# Designing a minibinder against a Xanthobacter helix-turn-helix regulator

The surface covered by the binder on this Xanthobacter helix-turn-helix transcriptional regulator had three main parts: a long, proline-rich loop, a short, largely nonpolar loop, and a strand near the C-terminus. The binder was a 72-residue miniprotein built mostly from strands. Every structure and binding effect described here was inferred by computation, and none was measured.

Target sequence: MDAVRQLIIDRVNELGTDLKAASLAMGRNHAYLQQFISRGVPVELKERDRIALATFLRVEEGRLRPQQAERLNAEPQRSPKPERPKADVSYPMDVNWPTRKVPVYGQAAGGADDDGRFILNGNKVADVLILPGLEDVKDAYAVYVYGTSMVPAFKPGATVYVDPSRPIVAGDDVVVQVKMDEHEPPYGFVKEFVARRGGKLVLLQHNPPEGQDKTLTFPLDRVVAVHKVVGNVPR

Starting binder: SIEEDLRKYAMILKNGKLKAKPIKLPDGRTLEPFKRKFYDEETKKTILQLGIALYDGDKYVDQKIFFNTYLN

Predicted complex (target, then binder):
Amino acid sequence: MDAVRQLIIDRVNELGTDLKAASLAMGRNHAYLQQFISRGVPVELKERDRIALATFLRVEEGRLRPQQAERLNAEPQRSPKPERPKADVSYPMDVNWPTRKVPVYGQAAGGADDDGRFILNGNKVADVLILPGLEDVKDAYAVYVYGTSMVPAFKPGATVYVDPSRPIVAGDDVVVQVKMDEHEPPYGFVKEFVARRGGKLVLLQHNPPEGQDKTLTFPLDRVVAVHKVVGNVPR
Amino acid sequence: SIEEDLRKYAMILKNGKLKAKPIKLPDGRTLEPFKRKFYDEETKKTILQLGIALYDGDKYVDQKIFFNTYLN
């Protein structure tokens, strides 16, 4: 199923409506979008239909164009209304919290940089309780999130928990330590891991600073550490 | 305030000192603690999550997450 058809299904469900209502809002028969999705007729929506549908679904019209939709729908999207939490506990809740604390490393860089960098040179700035489910992570540590480059996943002031020994795969969030200049302290970043490719560490930032790309790279010879994020406390 | 109550309730739950109970606010809304374990399709992670949700009658309004642990 292509990105346009999937977007239509997702937005209809998010809005608590159905394909019939969306078809009628386009001025089409009530089965129009069902045929478009299930039978592929028409192959592509006409411009008038895209505009009407985008208005009804409250999405930007370009997301309903086949080629542009794949790029736009791959970007972080505004969250729909929060879903009702599905609780798997009875009341009262029994929560057995670990008593072990882990160090928080890193400090504000103090510059005008808004890419989320922080000084990561081994200085402990706090102790925080380890999270439930991480009790067996021997070398666990935490860092604070700086800047907005990973919004909505991590807001500034969030705490992320890190396992330096766990294997990393594409899509994992990571703490990366880099030393770009021998005369500067090592910097830390919280980003999404993509790959090691072409002599570079390739990362993704979901909300890049103005003028920057979502893709961020560092020469591998400047990378000191890449450690997996294994939990967080939101701000 | 609601935000201050959420922080206090989170600290009680985090320390394991009190069993969580729903809280009825003076304006008639309720705060309900929750714990869940779920697979998040967007991130491909299995998440252990603790939080508190705000309800107006049966209507979900908002929530505060206390932590997420990624199990995979």

Residues numbered above 72 belong to the target, and lower numbers to the binder unless marked otherwise. At the start, the binder's sixth strand made backbone hydrogen bonds with target Val230 and Asn232, while its other strands met the long loop. Each candidate was built from, and compared with, the best design so far, called the parent sequence.

## 1. G16F/Q63L

Binder Gly16, in a loop, grazed target Val95 and Trp97, while Gln63 on the sixth strand brushed Glu83 and Pro85. With G16F/Q63L, computed binding went down. Leu63 settled against Pro82 and Pro85, but Phe16 found no stable partner, the binder shifted, and Lys14 left Trp97. The loop may have needed glycine's backbone freedom.

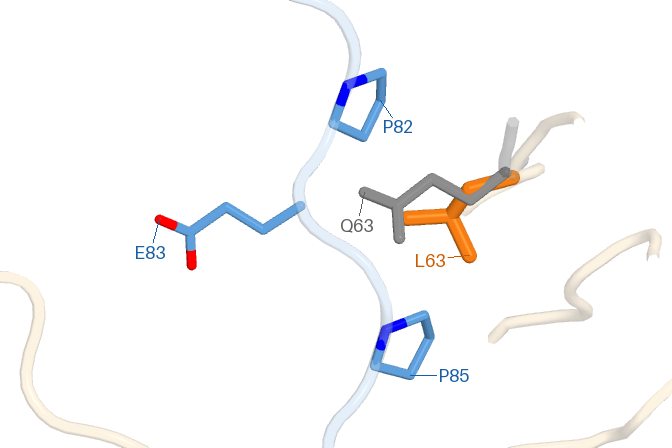
Q63L beside target Pro82, Glu83 and Pro85, with the old side chain gray, the new one orange and target residues blue. Throughout, dashed lines are the polar contacts of just the one model drawn; only those that persist from model to model count as bonds in the text.

## 2. P22I/Y70F

P22I/Y70F changed a loop proline resting on target Tyr91 and a sixth-strand tyrosine that lay over Val229, Val230 and Gly231 and hydrogen-bonded to Asn232. The pair was predicted to strengthen binding and gave the new parent sequence.

Ile22 still met Tyr91. Phe70 gave up the Asn232 bond but kept its packing and its backbone pairing with Val230, and also reached Phe154. Binder Asn72 gained a backbone hydrogen bond to Lys228. This nonpolar patch plausibly suited a ring without a hydroxyl, although neither mutation was tested alone.

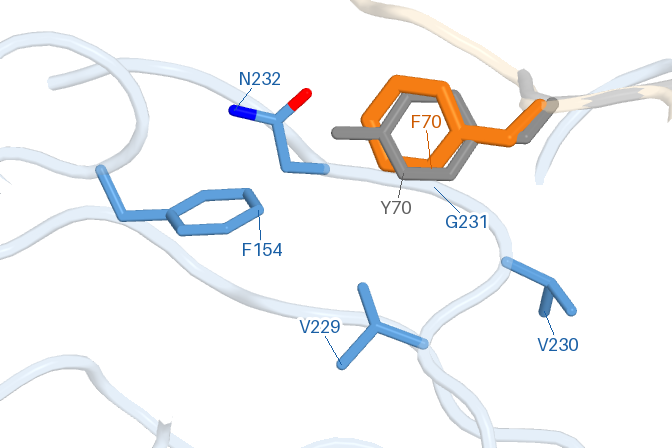
Y70F among target Phe154, Val229, Val230, Gly231 and Asn232.

## 3. L18I/I22E/K45S/N68E

Before these mutations, binder Leu18 skimmed target Val95, Ile22 lay on Tyr91, Lys45 formed a salt bridge with Asp173, and Asn68 hydrogen-bonded to Asn232. The candidate ranked far lower. Glu68 preserved the Asn232 bonds and Ile18 grazed Met93, but Glu22 and Ser45 had no lasting contacts. In the shifted pose, Pro33 also left Tyr91. Losing both nonpolar packing and a charge pair probably contributed.

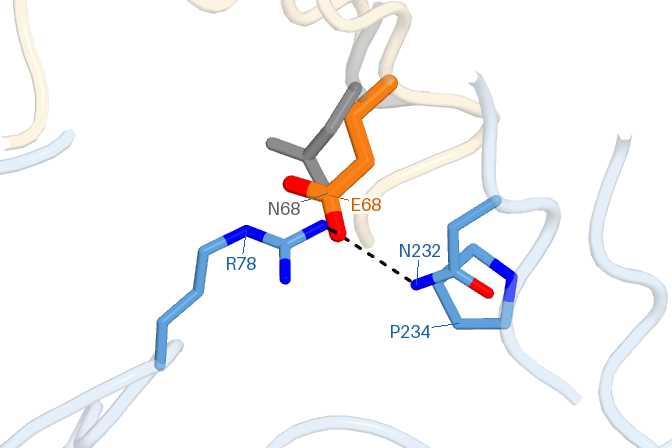
N68E with target Arg78, Asn232 and Pro234.

## 4. P33F/Y55D/N68Q/F70W

Two mutations faced the long loop, where binder Pro33 held Tyr91 and Tyr55 leaned on Arg84. The others replaced Asn68 and Phe70, paired with target Asn232 and Val230. The modelled interaction got much weaker. Gln68 and Trp70 maintained the backbone pairing, but the binder moved, Phe33 and Asp55 disengaged, and Ala20 lost Met93. The damage therefore seemed to lie mainly along the long loop.

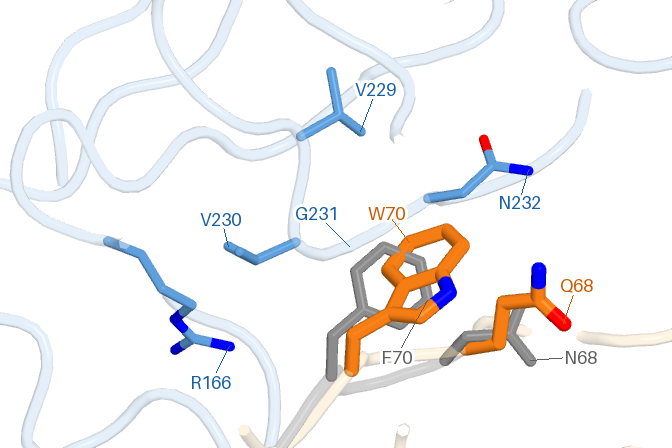
F70W and N68Q near target Arg166, Val230 and Asn232, with the old binder overlaid on the new pose.

## 5. K45S/Y55K/F67A/T69I

This set replaced binder Lys45 and Tyr55, the partners of Asp173 and Arg84, and two sixth-strand residues. Phe67 nestled among Trp97, Leu131 and Pro132, and Thr69 hydrogen-bonded to the Pro132 backbone. Computed binding went down.

The pose changed, with Ser45 and Lys55 making no steady contact. Ala67 no longer reached Pro132, and Ile69 touched Leu131 and Leu134 but had no hydroxyl for the hydrogen bond. New packing by Glu42 and Thr43 around target Ala153 apparently could not compensate.

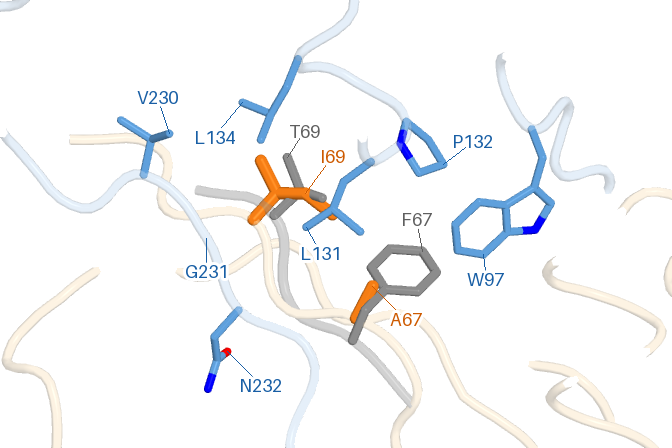
T69I and F67A beside target Trp97, Leu131, Pro132 and Leu134.

## 6. L50Y/A53P

On the binder's fifth strand, Leu50 contacted target Val95 and Ala53 contacted Pro85. L50Y/A53P was predicted to weaken binding. Tyr50 reached Trp97 as well as Val95, but Pro53 lost its contact, and the salt bridge from Lys19 to Asp94 disappeared. Proline lacks a backbone amide hydrogen and may have distorted the sheet.

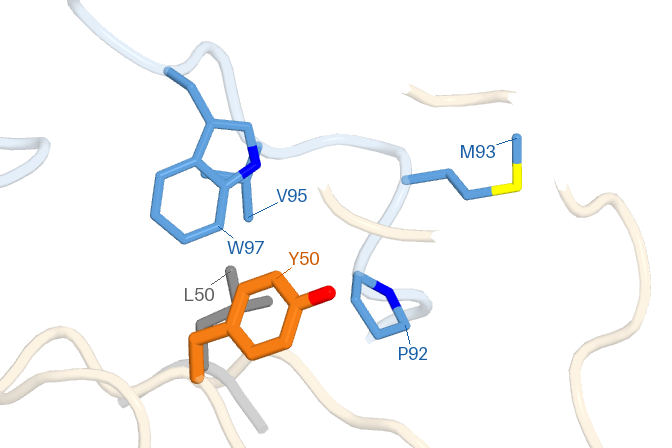
L50Y near target Met93, Val95 and Trp97.

## 7. K35R/K37E/F67W/F70K

In the parent sequence, Lys35 lay against target Val89 and Met93, Lys37 made a backbone hydrogen bond to Asp88, and Phe67 and Phe70 covered their nonpolar patches. When all four were mutated, computed binding went down sharply.

Arg35 moved to Tyr91, Glu37 lost contact, and Trp67 added Val233. Lys70 formed a salt bridge with Asp173 but stopped covering Phe154, Val229 and Gly231. An exposed charge pair was probably a poor exchange for ring packing, though other losses may have shared the blame.

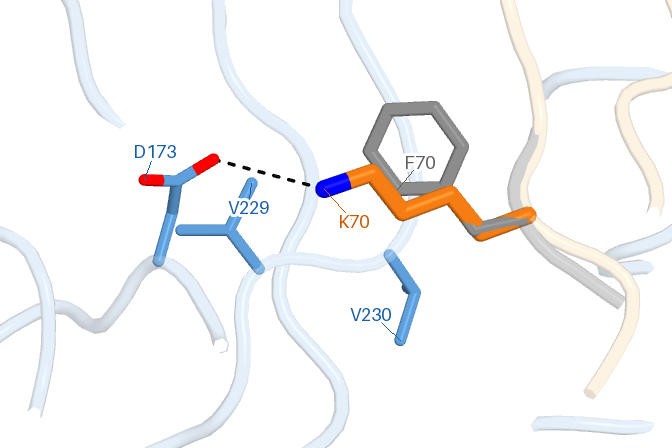
F70K with target Asp173, Val229 and Val230, the old binder superimposed on the new pose.

## 8. Q63E/I65V/T69S/N72Q

These conservative mutations lay toward the binder's C-terminus. Gln63 had brushed the long loop, Ile65 had rested on Pro234, and Thr69 and Asn72 had hydrogen-bonded to Pro132 and Lys228. The result ranked far lower. Ser69 kept its bond but lost Gly133, Val65 and Gln72 made only glancing contacts, and Glu63 made no steady one. The binder also shifted, so several small losses may have added up.

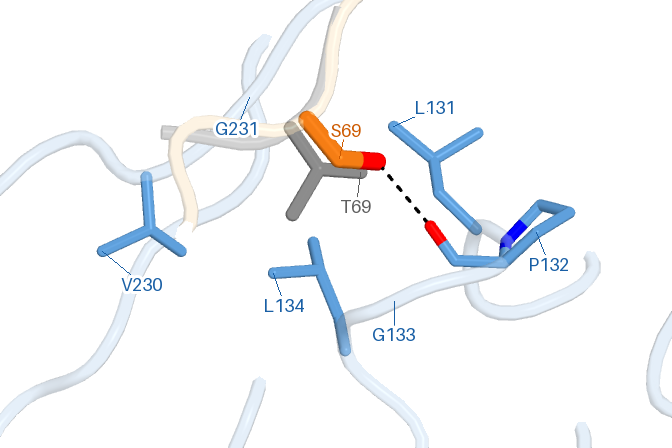
T69S against target Leu131, Pro132, Gly133 and Leu134.

## 9. Q63N/L71E

Q63N/L71E altered two peripheral binder residues, Gln63 near target Glu83 and Pro85, and Leu71 near Arg166. The modelled interaction got weaker. Asn63 only grazed Pro82, and Glu71 formed no salt bridge with Arg166. Hydrogen bonds from Ala20 to Met93 and from Thr69 to Pro132 vanished, which the faint contacts at the mutated sites did not explain.

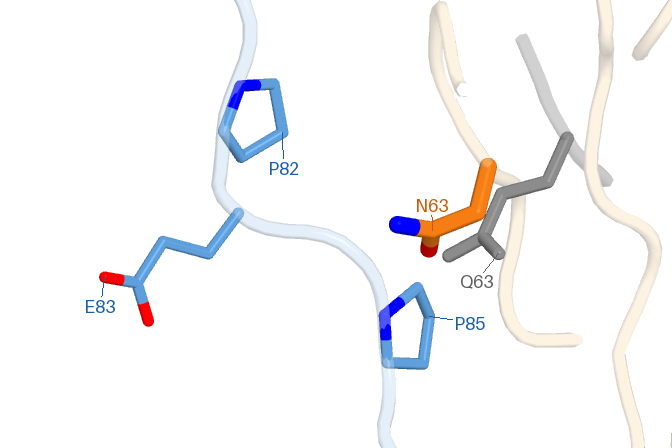
Q63N near target Pro82, Glu83 and Pro85.

## 10. E42Y/F66G

Binder Glu42, in a loop, had no regular partner, and Phe66 only skirted Val233 and Pro234. E42Y/F66G ranked lower. Tyr42 made marginal contact with target Arg58 and Gly66 stayed near the same neighbours, while hydrogen bonds to Tyr91 and Met93 were lost elsewhere. Glycine may have loosened the sixth strand, since a side chain can support the fold while contributing little to the interface.

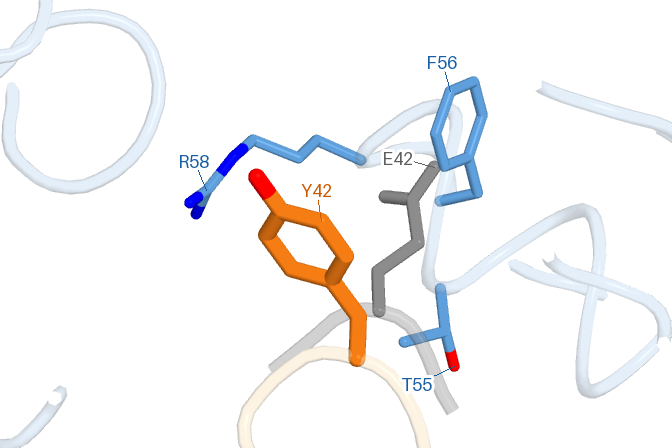
E42Y beside the target's Thr55, Phe56 and Arg58, with the old binder laid over the new pose.

## 11. D5E/E32D/E42K/Y55W

Of the four binder residues replaced, Asp5 and Glu42 had no steady contacts, Glu32 on the fourth strand grazed Tyr91, and Tyr55 on the fifth leaned on Arg84. Computed binding went up greatly, and this candidate became the parent sequence.

Asp32 formed a salt bridge with Arg84 and touched Pro85, while Trp55 lay against the same arginine. A carboxylate and a broad aromatic face offer arginine complementary interactions, which may explain the gain. Glu5 and Lys42 remained unengaged. Contacts with Tyr91 and Asp94 were lost, but Leu13 and the Gly16 backbone engaged Trp97, and Leu18 met Val95. No single mutation could be credited.

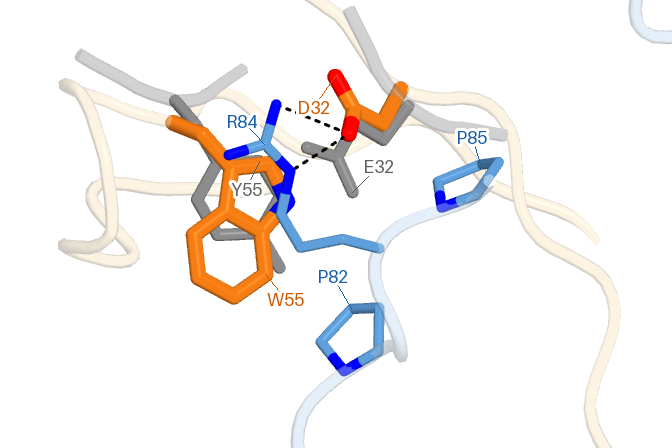
Y55W and E32D around target Pro82, Arg84 and Pro85, with the old binder overlaid on the new pose.

## 12. K17T/F70K

Binder Lys17, on the second strand, lightly touched Val95 and Asn96, and Phe70 covered Val229 through Gly231. K17T/F70K was predicted to weaken binding severely. Thr17 stayed peripheral. Lys70 again paired with Asp173 at the expense of Val229 and Gly231, and the binder's helix lost contact with Trp97. A second large drop involving F70K suggested that this site preferred a ring.

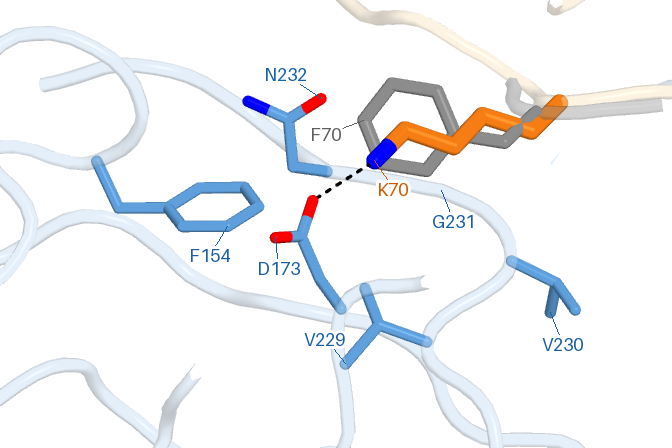
F70K among target Phe154, Asp173, Val229, Val230 and Gly231.

## 13. I22A/T30V

I22A/T30V trimmed a loop residue that skimmed target Pro85 through Ala87 and replaced a fourth-strand threonine hydrogen-bonded to Arg84. The modelled interaction got weaker. Ala22 lost contact, and Val30, similar to threonine in size but lacking its hydroxyl, only brushed Arg84. The binder shifted, giving up contacts with Pro80 and Pro82, so that hydrogen bond may have helped position the long loop.

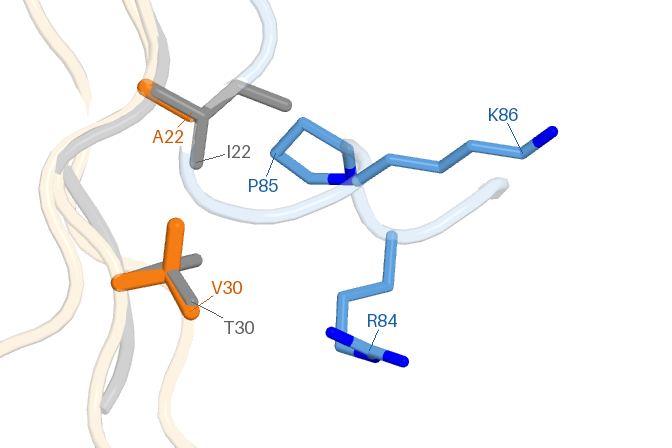
I22A and T30V near target Arg84, Pro85 and Lys86, the old binder superimposed on the new pose.

## 14. L6Q/F67S

Binder Leu6, in the helix, and Phe67 both pressed against target Trp97, and Phe67 also met Leu131 and Pro132. With L6Q/F67S, computed binding went down steeply. Gln6 had no stable contact, Ser67 retained only Leu131, and Ile2 also left Trp97. The polar replacements probably dismantled the nonpolar cluster around that tryptophan.

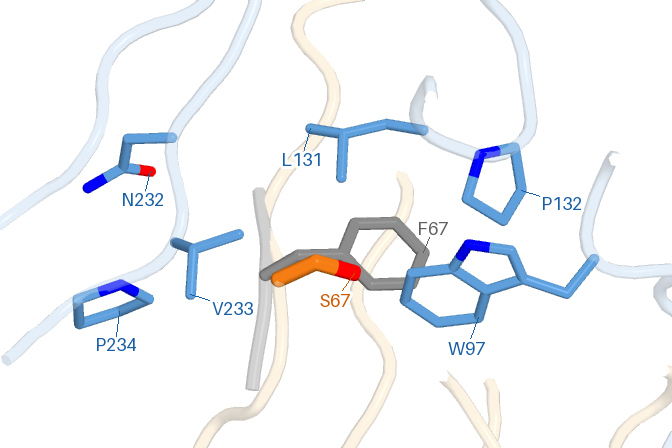
F67S with target Trp97, Leu131 and Pro132.

## 15. E3Y/L13H/D32E/K35E

At these positions, binder Glu3 had grazed Leu129, Leu13 had covered Trp97, Asp32 had engaged Arg84 and Pro85, and Lys35 had rested on Val95. The candidate ranked far lower.

Tyr3 reached Trp97, but His13 let go of it. Glu32 kept the salt bridge without touching Pro85, and Thr30 lost its bond to Arg84. Glu35 gained hydrogen bonds to the backbone of Asp94 and Val95, yet placed its negative charge beside that of Asp94. Repulsion and lost packing plausibly outweighed the added contacts.

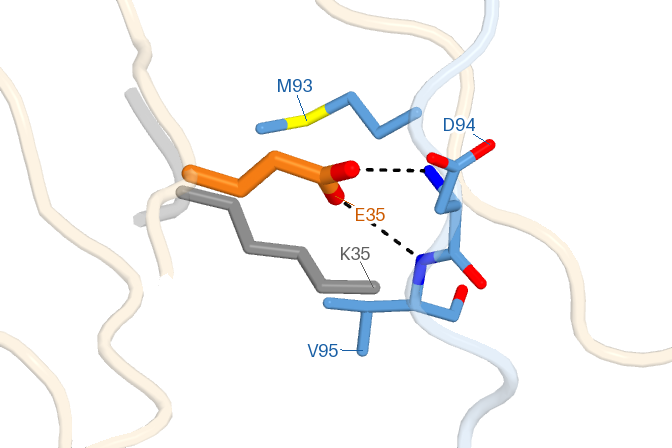
K35E beside target Met93, Asp94 and Val95.

## 16. L13T/P33V/A53M/T69W

Binder Leu13 and Pro33 sat against Trp97 and Met93, Ala53 skimmed Pro82, and Thr69 fitted along Pro132 through Leu134. Mutating them together was predicted to weaken binding. Thr13 and Met53 made no lasting contact, and Val33 scarcely reached Met93. Trp69 still hydrogen-bonded to Pro132, but its packing moved from Gly133 and Leu134 to Leu131 and Pro132. Its bulk may have contributed to the accompanying shift in pose.

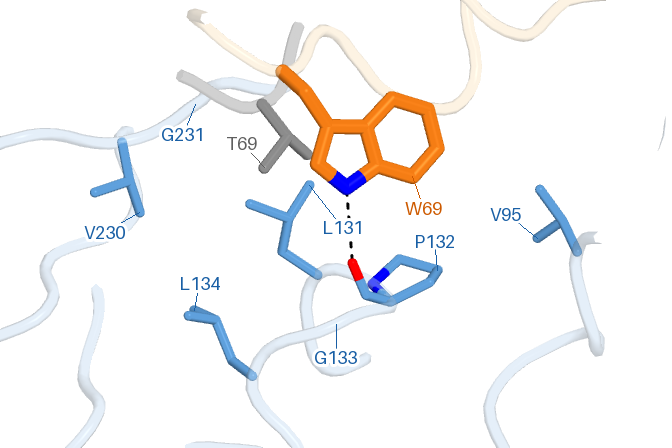
T69W near target Leu131, Pro132, Gly133 and Leu134.

## 17. I2V/K35Q

I2V/K35Q shortened a helix residue touching target Trp97 and Val233 and removed the charge of the lysine on Val95. Computed binding was essentially unchanged, and the parent sequence was retained. Val2 and Gln35 kept the same partners, suggesting that neither the extra carbon nor the positive charge was essential.

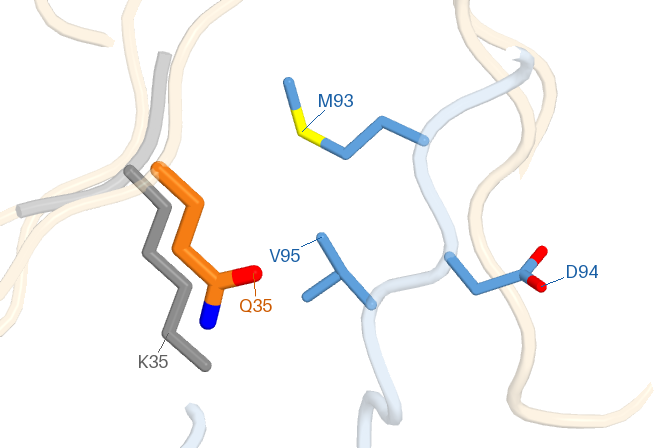
K35Q beside target Met93, Asp94 and Val95.

## The final design and what the predictions favored

Candidate 11 was the best overall and ranked far higher than the start, with a confidently predicted interface. It carried D5E/P22I/E32D/E42K/Y55W/Y70F.

Final binder: SIEEELRKYAMILKNGKLKAKIIKLPDGRTLDPFKRKFYDEKTKKTILQLGIALWDGDKYVDQKIFFNTFLN

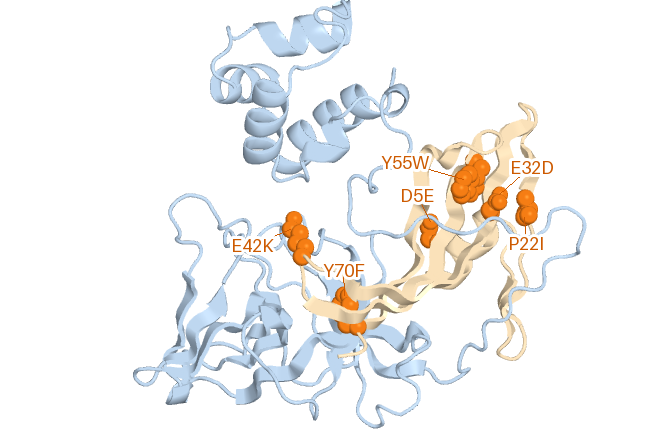
The final complex, with the target pale blue, the binder pale orange and side chains that differ from the start as orange spheres.

Because mutations always came in groups, preferences at single positions remained inferences. Along the target's C-terminal strand, the predictions favored backbone pairing through binder positions 68 and 70, with phenylalanine at 70 covering Val229 through Gly231. Threonine at 69 suited the short loop, supplying both a hydrogen bond and compact packing.

Around target Trp97, they favored nonpolar side chains at binder positions 2, 6, 13 and 50, with phenylalanine at 67 and glycine at 16. Around Arg84, they favored a hydroxyl at 30, a carboxylate at 32 and a large aromatic ring at 55.

Designs fared worse in the predictions when they put polar residues into the Trp97 cluster, lysine at 70, a charge at 55, an acid beside target Asp94, or a new proline or glycine within a strand. Above all, the predictions favored keeping the nonpolar patches covered, and adding polar contacts only where that packing survived.